User: The target is a bacterial PAC domain-containing protein, possibly just one domain of it: MKPILAPYVPIADLVAKTFGEDVEVVLHDLSDPQHSVVYVANNKVTGRQVGESFRHLITKAIHSPGESGDVNPNFYFRHEGRLIRSSSSIIRDENGHIAGAFCINVDTTRITRQIDMLAQMLPGIDKGVLPLLPDEENEDVCPVDTNRTVMEIMTDLVDNITGDIPSGSMTREKRIELIRFMDQRGVFLVKGAIDRVAEKLGISKVTVYSYLDEVRGKR

The starting design is a minibinder of 64 residues: SRRERRERMKKLEKFLDAWEAAKTKAEIRKAVNDYMEAIKGSKSLPDQAGWAIGEVLLGWIKNN

What is the site like?

Model: It includes a target helix bearing R55, I58, T59, I62 and H63, loops carrying P33, Q34, S53, F54, S64, G66 and I98, and a strand containing P143. The three-helix starting binder has no reliable predicted placement. All the structures and effects discussed here are predictions, untested by experiment.

User: Trial 1 makes the binder substitutions M9->Q and L57->R. What happens?

Model: This variant is predicted to bind worse, so the start remains the incumbent, the best design so far. The changes lie in helices 1 and 3, but neither design is placed reliably enough for contacts to explain the loss.

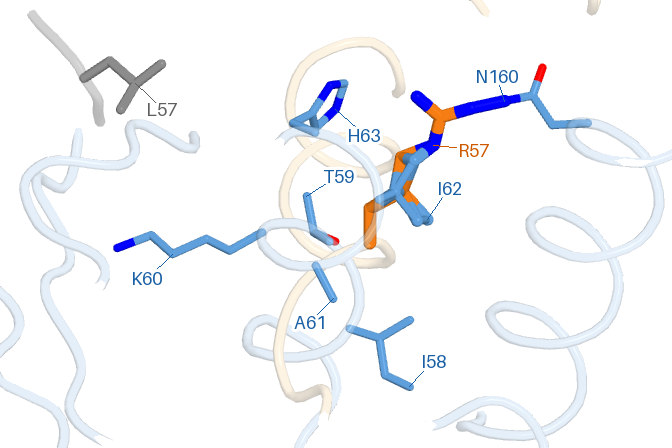
L57->R is shown near target I58, T59 and I62, with the old binder overlaid on the new pose, the old side chain gray, the new one orange and target residues blue. The close-ups each come from a single predicted structure, whose polar contacts are dashed; the discussion ignores those that don't recur across predictions.

User: And trial 2, R5->A?

Model: The score is essentially unchanged, and the incumbent stays. Trimming this helix 1 arginine leaves the pose uncertain.

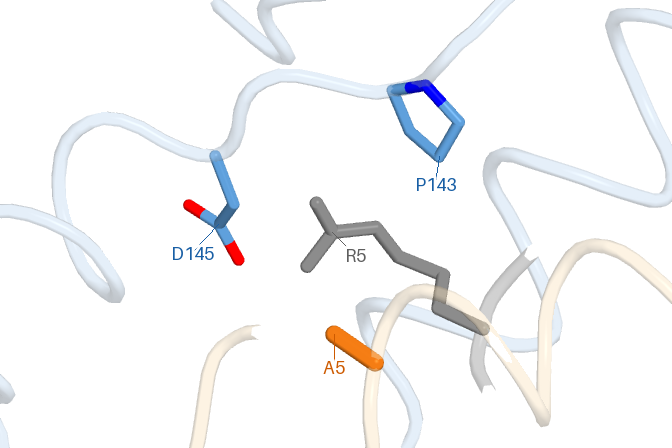
R5->A is shown with target P143 and D145.

User: Trial 3 pairs R6->H with I28->Q. How does it fare?

Model: It roughly ties with the start and is not kept. A pose does emerge, with binder H6 grazing target D140 and Q28, in helix 2, hydrogen-bonding to target Q34, but it brings no advantage.

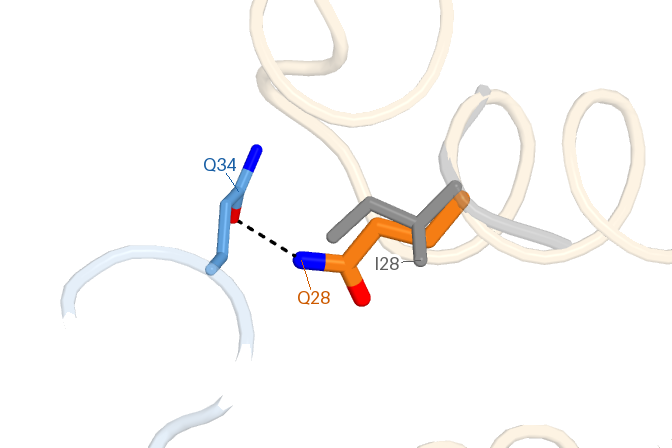
I28->Q is shown beside target Q34, with the old binder overlaid on the new pose.

User: What about L16->F and A49->K in trial 4?

Model: The pair is predicted to bind far better and gives a new incumbent. Where the start has no settled pose, F16 in helix 1 now rests against target F54, R55 and I58. K49 in helix 3 lies along target I62 and hydrogen-bonds to the backbone of S64 and G66. The ring plausibly covers a hydrophobic patch while lysine reaches a loop beyond alanine's range, though this trial cannot divide the credit.

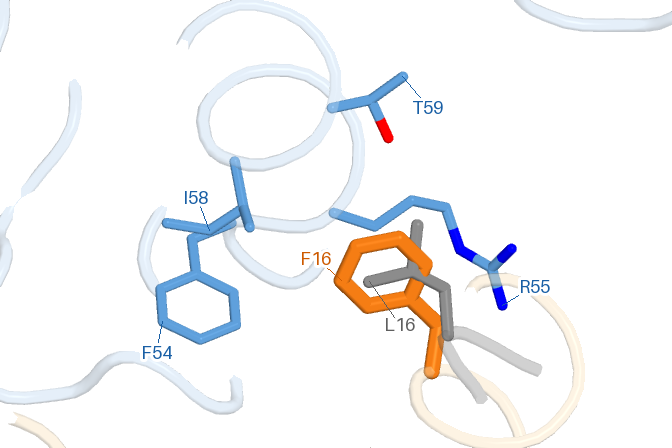
L16->F is shown with target F54, R55, I58 and T59.

User: Trial 5 is W19->F. What follows?

Model: It is far superior by the score and is carried forward. Either ring at this helix 1 position contacts target P33, Q34 and F54, and the binder's backbone hydrogen bond to Q34 persists. The smaller ring may fit more comfortably, but the contacts alone do not explain the gain.

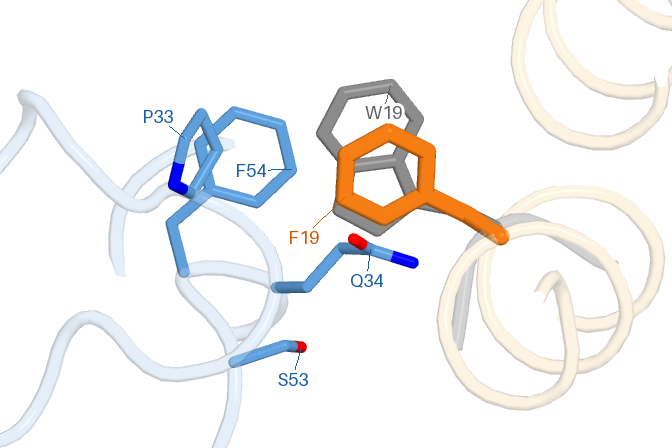
W19->F is shown among target P33, Q34 and F54.

User: How does trial 6, F16->Q with E20->S, compare?

Model: Predicted binding is far worse, so both are discarded. In the incumbent, F16 meets target R55 and I58, while E20, also in helix 1, hydrogen-bonds to target S53 and forms a salt bridge with R55. Without that ring and charge, the binder has no dependable pose.

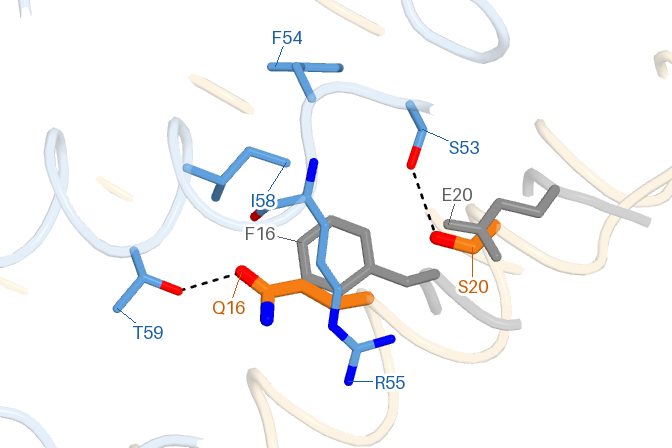
F16->Q and E20->S are shown with target S53, R55 and I58.

User: And E13->N with D17->F in trial 7?

Model: They leave the score about level, and the incumbent stands. Both helix 1 acids form salt bridges with target R55, whereas their replacements only brush it. Those two bridges therefore seem dispensable.

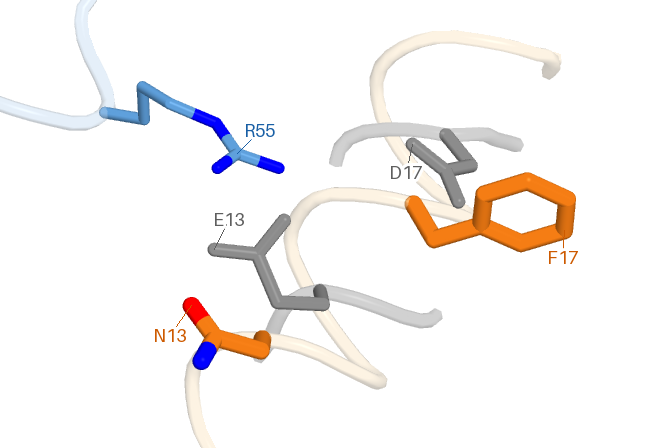
E13->N and D17->F are shown around target R55.

User: What does E20->I do in trial 8?

Model: It is far inferior by the score and is dropped. Isoleucine still touches target S53, but can supply neither the hydrogen bond to it nor the salt bridge to R55. Binder E13 also loses its bridge. Since trial 7 tolerates that loss, the polar contacts of E20 itself probably matter most.

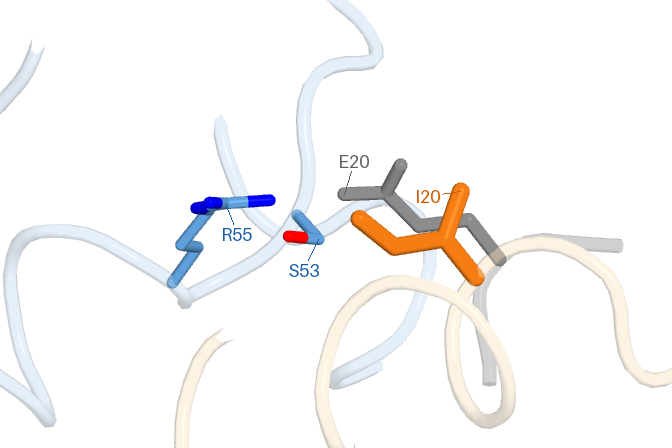
E20->I is shown with target S53 and R55.

User: Trial 9 combines R6->S and L12->Y. What is the result?

Model: The combination is predicted to bind far worse and is set aside. In helix 1, S6 gives up a marginal contact with target E137. Y12 keeps leucine's contact with target I62 and adds hydrogen bonds to T59 and the R55 backbone. However, binder R8, M9 and E13 lose their respective contacts with target H63, T59 and R55. Tyrosine's bulk may displace its neighbours, although its effect is not isolated.

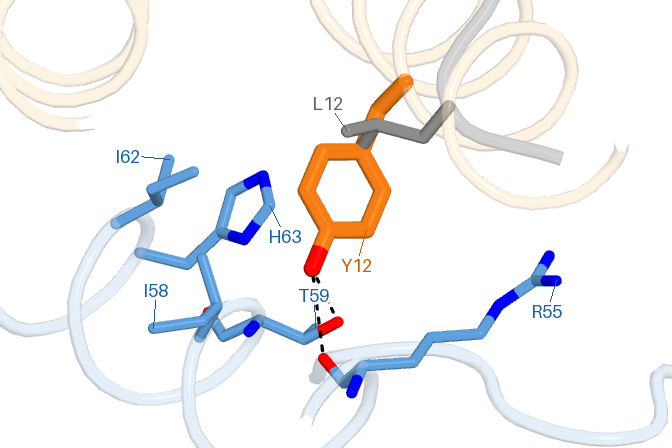
L12->Y is shown with target R55, T59 and I62.

User: What about F16->Q alone, in trial 10?

Model: It is inferior by the score, so F16 stays. Glutamine still contacts target R55 and hydrogen-bonds to its backbone and to T59, but loses the ring's packing against I58. Binder R8 and E13 also lose their polar contacts. The new hydrogen bonds apparently do not repay those losses.

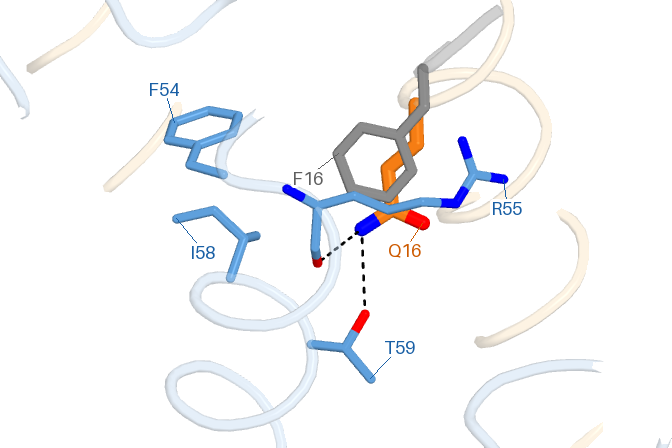
F16->Q is shown with target R55, I58 and T59.

User: And trial 11, L57->S?

Model: The design is predicted to bind worse, and leucine is retained. L57 in helix 3 sits against target F54, whereas the small, polar serine makes no lasting contact. Binder W60 also loses its hydrogen bond to the target S31 backbone, suggesting that leucine helps seat this end of the helix.

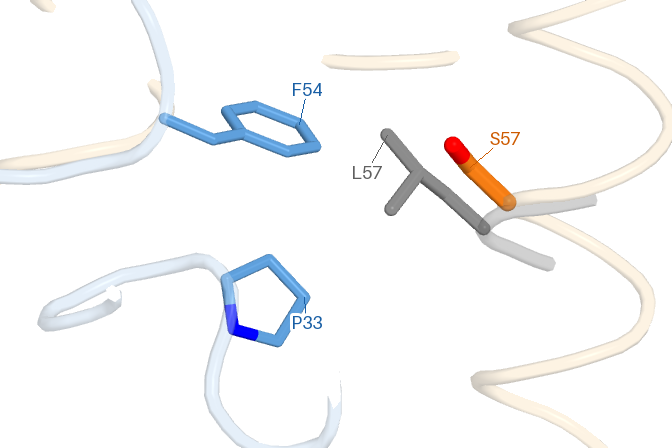
L57->S is shown with target P33 and F54.

User: Trial 12 brings P46->Q and V56->W. How do they do?

Model: Together they are superior by the score and join the incumbent. In helix 3, Q46 packs against target I62, which proline only skims, and W56 reaches target P33 and I98, where valine has no steady partner. Binder R5 gains a hydrogen bond to the target P143 backbone. Broader packing may explain the gain, but neither substitution is tried alone.

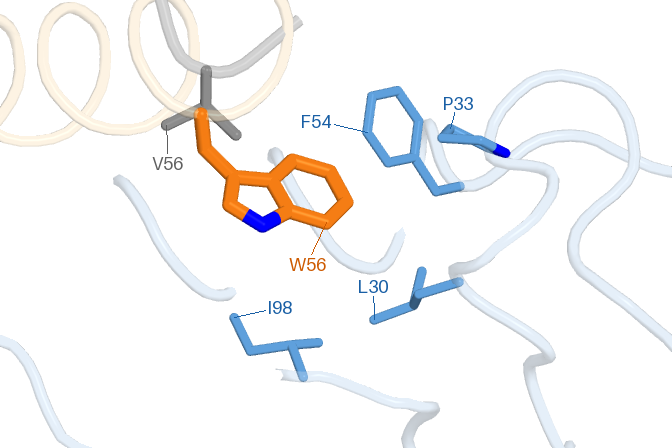
V56->W is shown with target L30, P33, F54 and I98.

User: What happens with F16->L and F19->W in trial 13?

Model: Restoring these starting residues is predicted to make binding worse, so both phenylalanines stay. L16 touches target F54 and R55 but misses I58, while W19 keeps the partners of F19. Binder W56 shifts from target P33 to F54, and binder R8 and E13 lose polar contacts. The phenylalanine pair seems to fit this surface better.

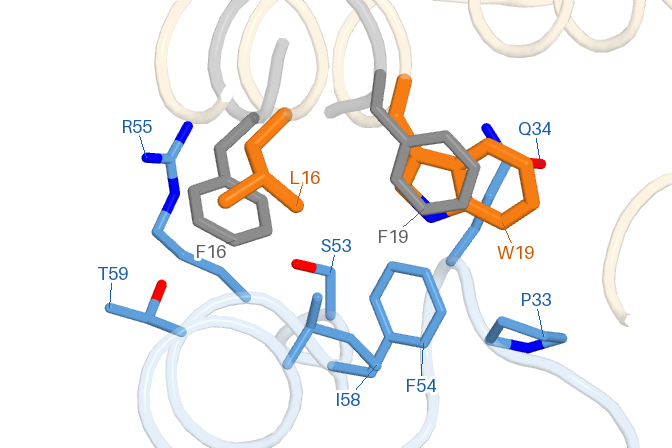
F16->L and F19->W are shown with target P33, Q34, F54, R55 and I58.

User: And R8->P in trial 14?

Model: This variant is inferior by the score and is not kept. Proline loses arginine's hydrogen bond to target H63, and binder R5 loses its bond to target P143. Lacking a backbone amide hydrogen, proline may also disturb helix 1.

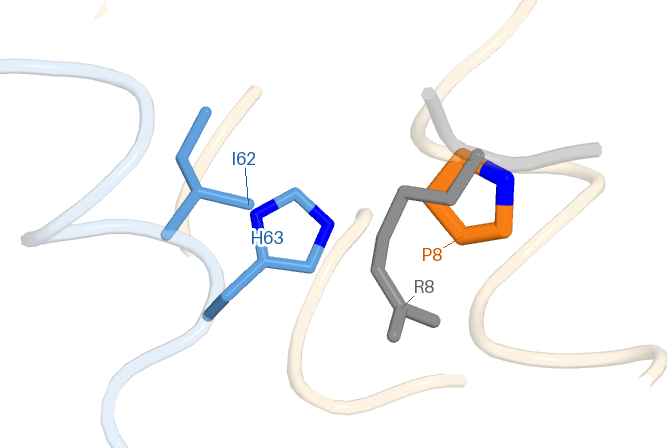
R8->P is shown with target I62 and H63.

User: Trial 15 tries R8->N with G50->F. What comes of it?

Model: It is predicted to bind worse, leaving the incumbent in place. The bonds to target H63 and P143 disappear again, now without proline, which suggests that arginine's reach matters. F50 in helix 3, like glycine, hardly meets target I62, but binder I53 loses its packing there, so either substitution could contribute.

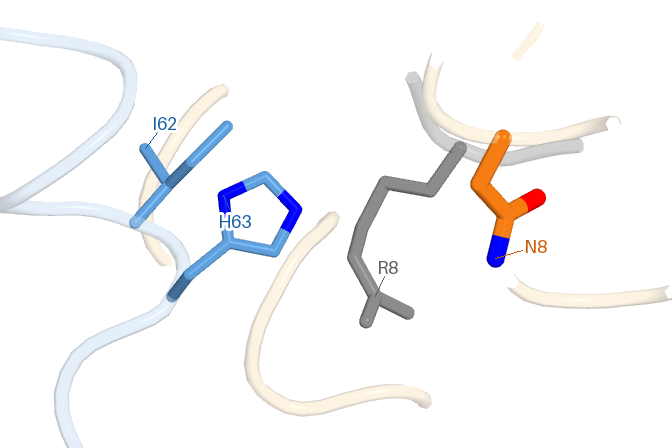
R8->N is shown with target I62 and H63.

User: How about F16->W and W56->K in trial 16?

Model: By the score the pair is far inferior, and it is dropped. W16 retains target R55 and I58, adding F54 and a hydrogen bond to T59, while K56 abandons target P33 and I98. Binder K49 loses its bond to target G66, and binder I53 its contact with target I62. Lost hydrophobic packing along helix 3 is a plausible cause, as is crowding by W16.

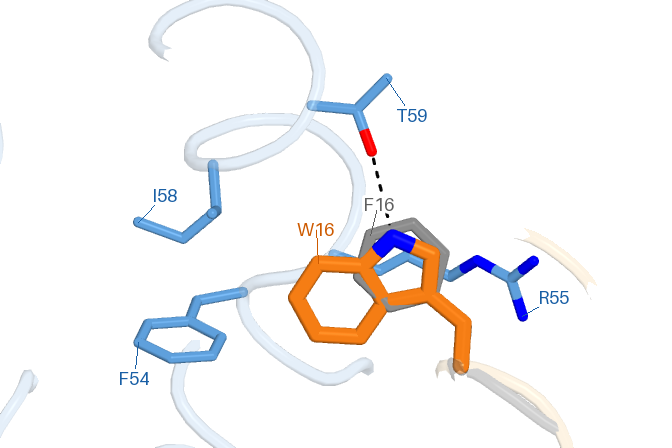
F16->W is shown with target F54, R55, I58 and T59, with the old binder overlaid on the new pose.

User: What do E13->D and L45->H do in trial 17?

Model: Predicted binding is about the same, and neither is adopted. The shorter acid preserves the salt bridge to target R55. H45 in helix 3 hydrogen-bonds to the backbone of target G66, which leucine only grazes, while binder W56 loses target I98. Gains and losses may cancel.

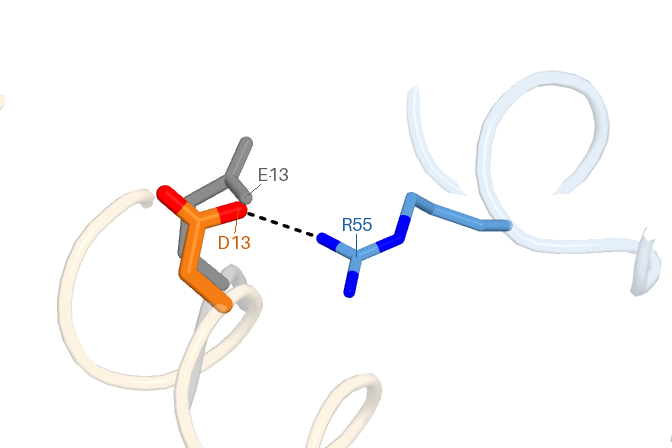
E13->D is shown beside target R55.

User: Which design is best overall?

Model: The trial 12 design, carrying L16->F, W19->F, P46->Q, A49->K and V56->W, is predicted to bind far better than the start, with a confidently modelled interface.

Its sequence is: SRRERRERMKKLEKFFDAFEAAKTKAEIRKAVNDYMEAIKGSKSLQDQKGWAIGEWLLGWIKNN

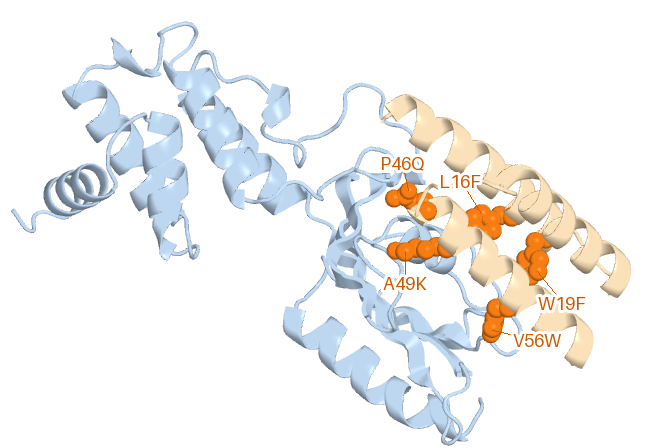
The final complex is shown with the target pale blue, the binder pale orange and side chains that differ from the start as orange spheres.

User: What does this target want from a binder?

Model: The predictions favor hydrophobic packing from two helices, supported by a few well-placed polar groups. On binder helix 1, they favor phenylalanine at 16 against target R55 and I58, phenylalanine at 19 against target P33, Q34 and F54, and leucine at 12 against target I62. Glutamate at 20 suits target S53 and R55, and arginine at 8 reaches target H63. The acids at 13 and 17 appear less important.

On helix 3, they favor leucine at 57 against target F54. Lysine at 49 by the target S64 and G66 backbone, glutamine at 46 by target I62 and tryptophan at 56 by target P33 and I98 also look useful, though their support comes only from paired substitutions.

The predictions argue against putting glutamine at 16, serine at 57, isoleucine at 20 or proline at 8 and, less certainly, tyrosine at 12 or lysine at 56. Extra hydrogen bonds seem a poor trade when existing packing is lost.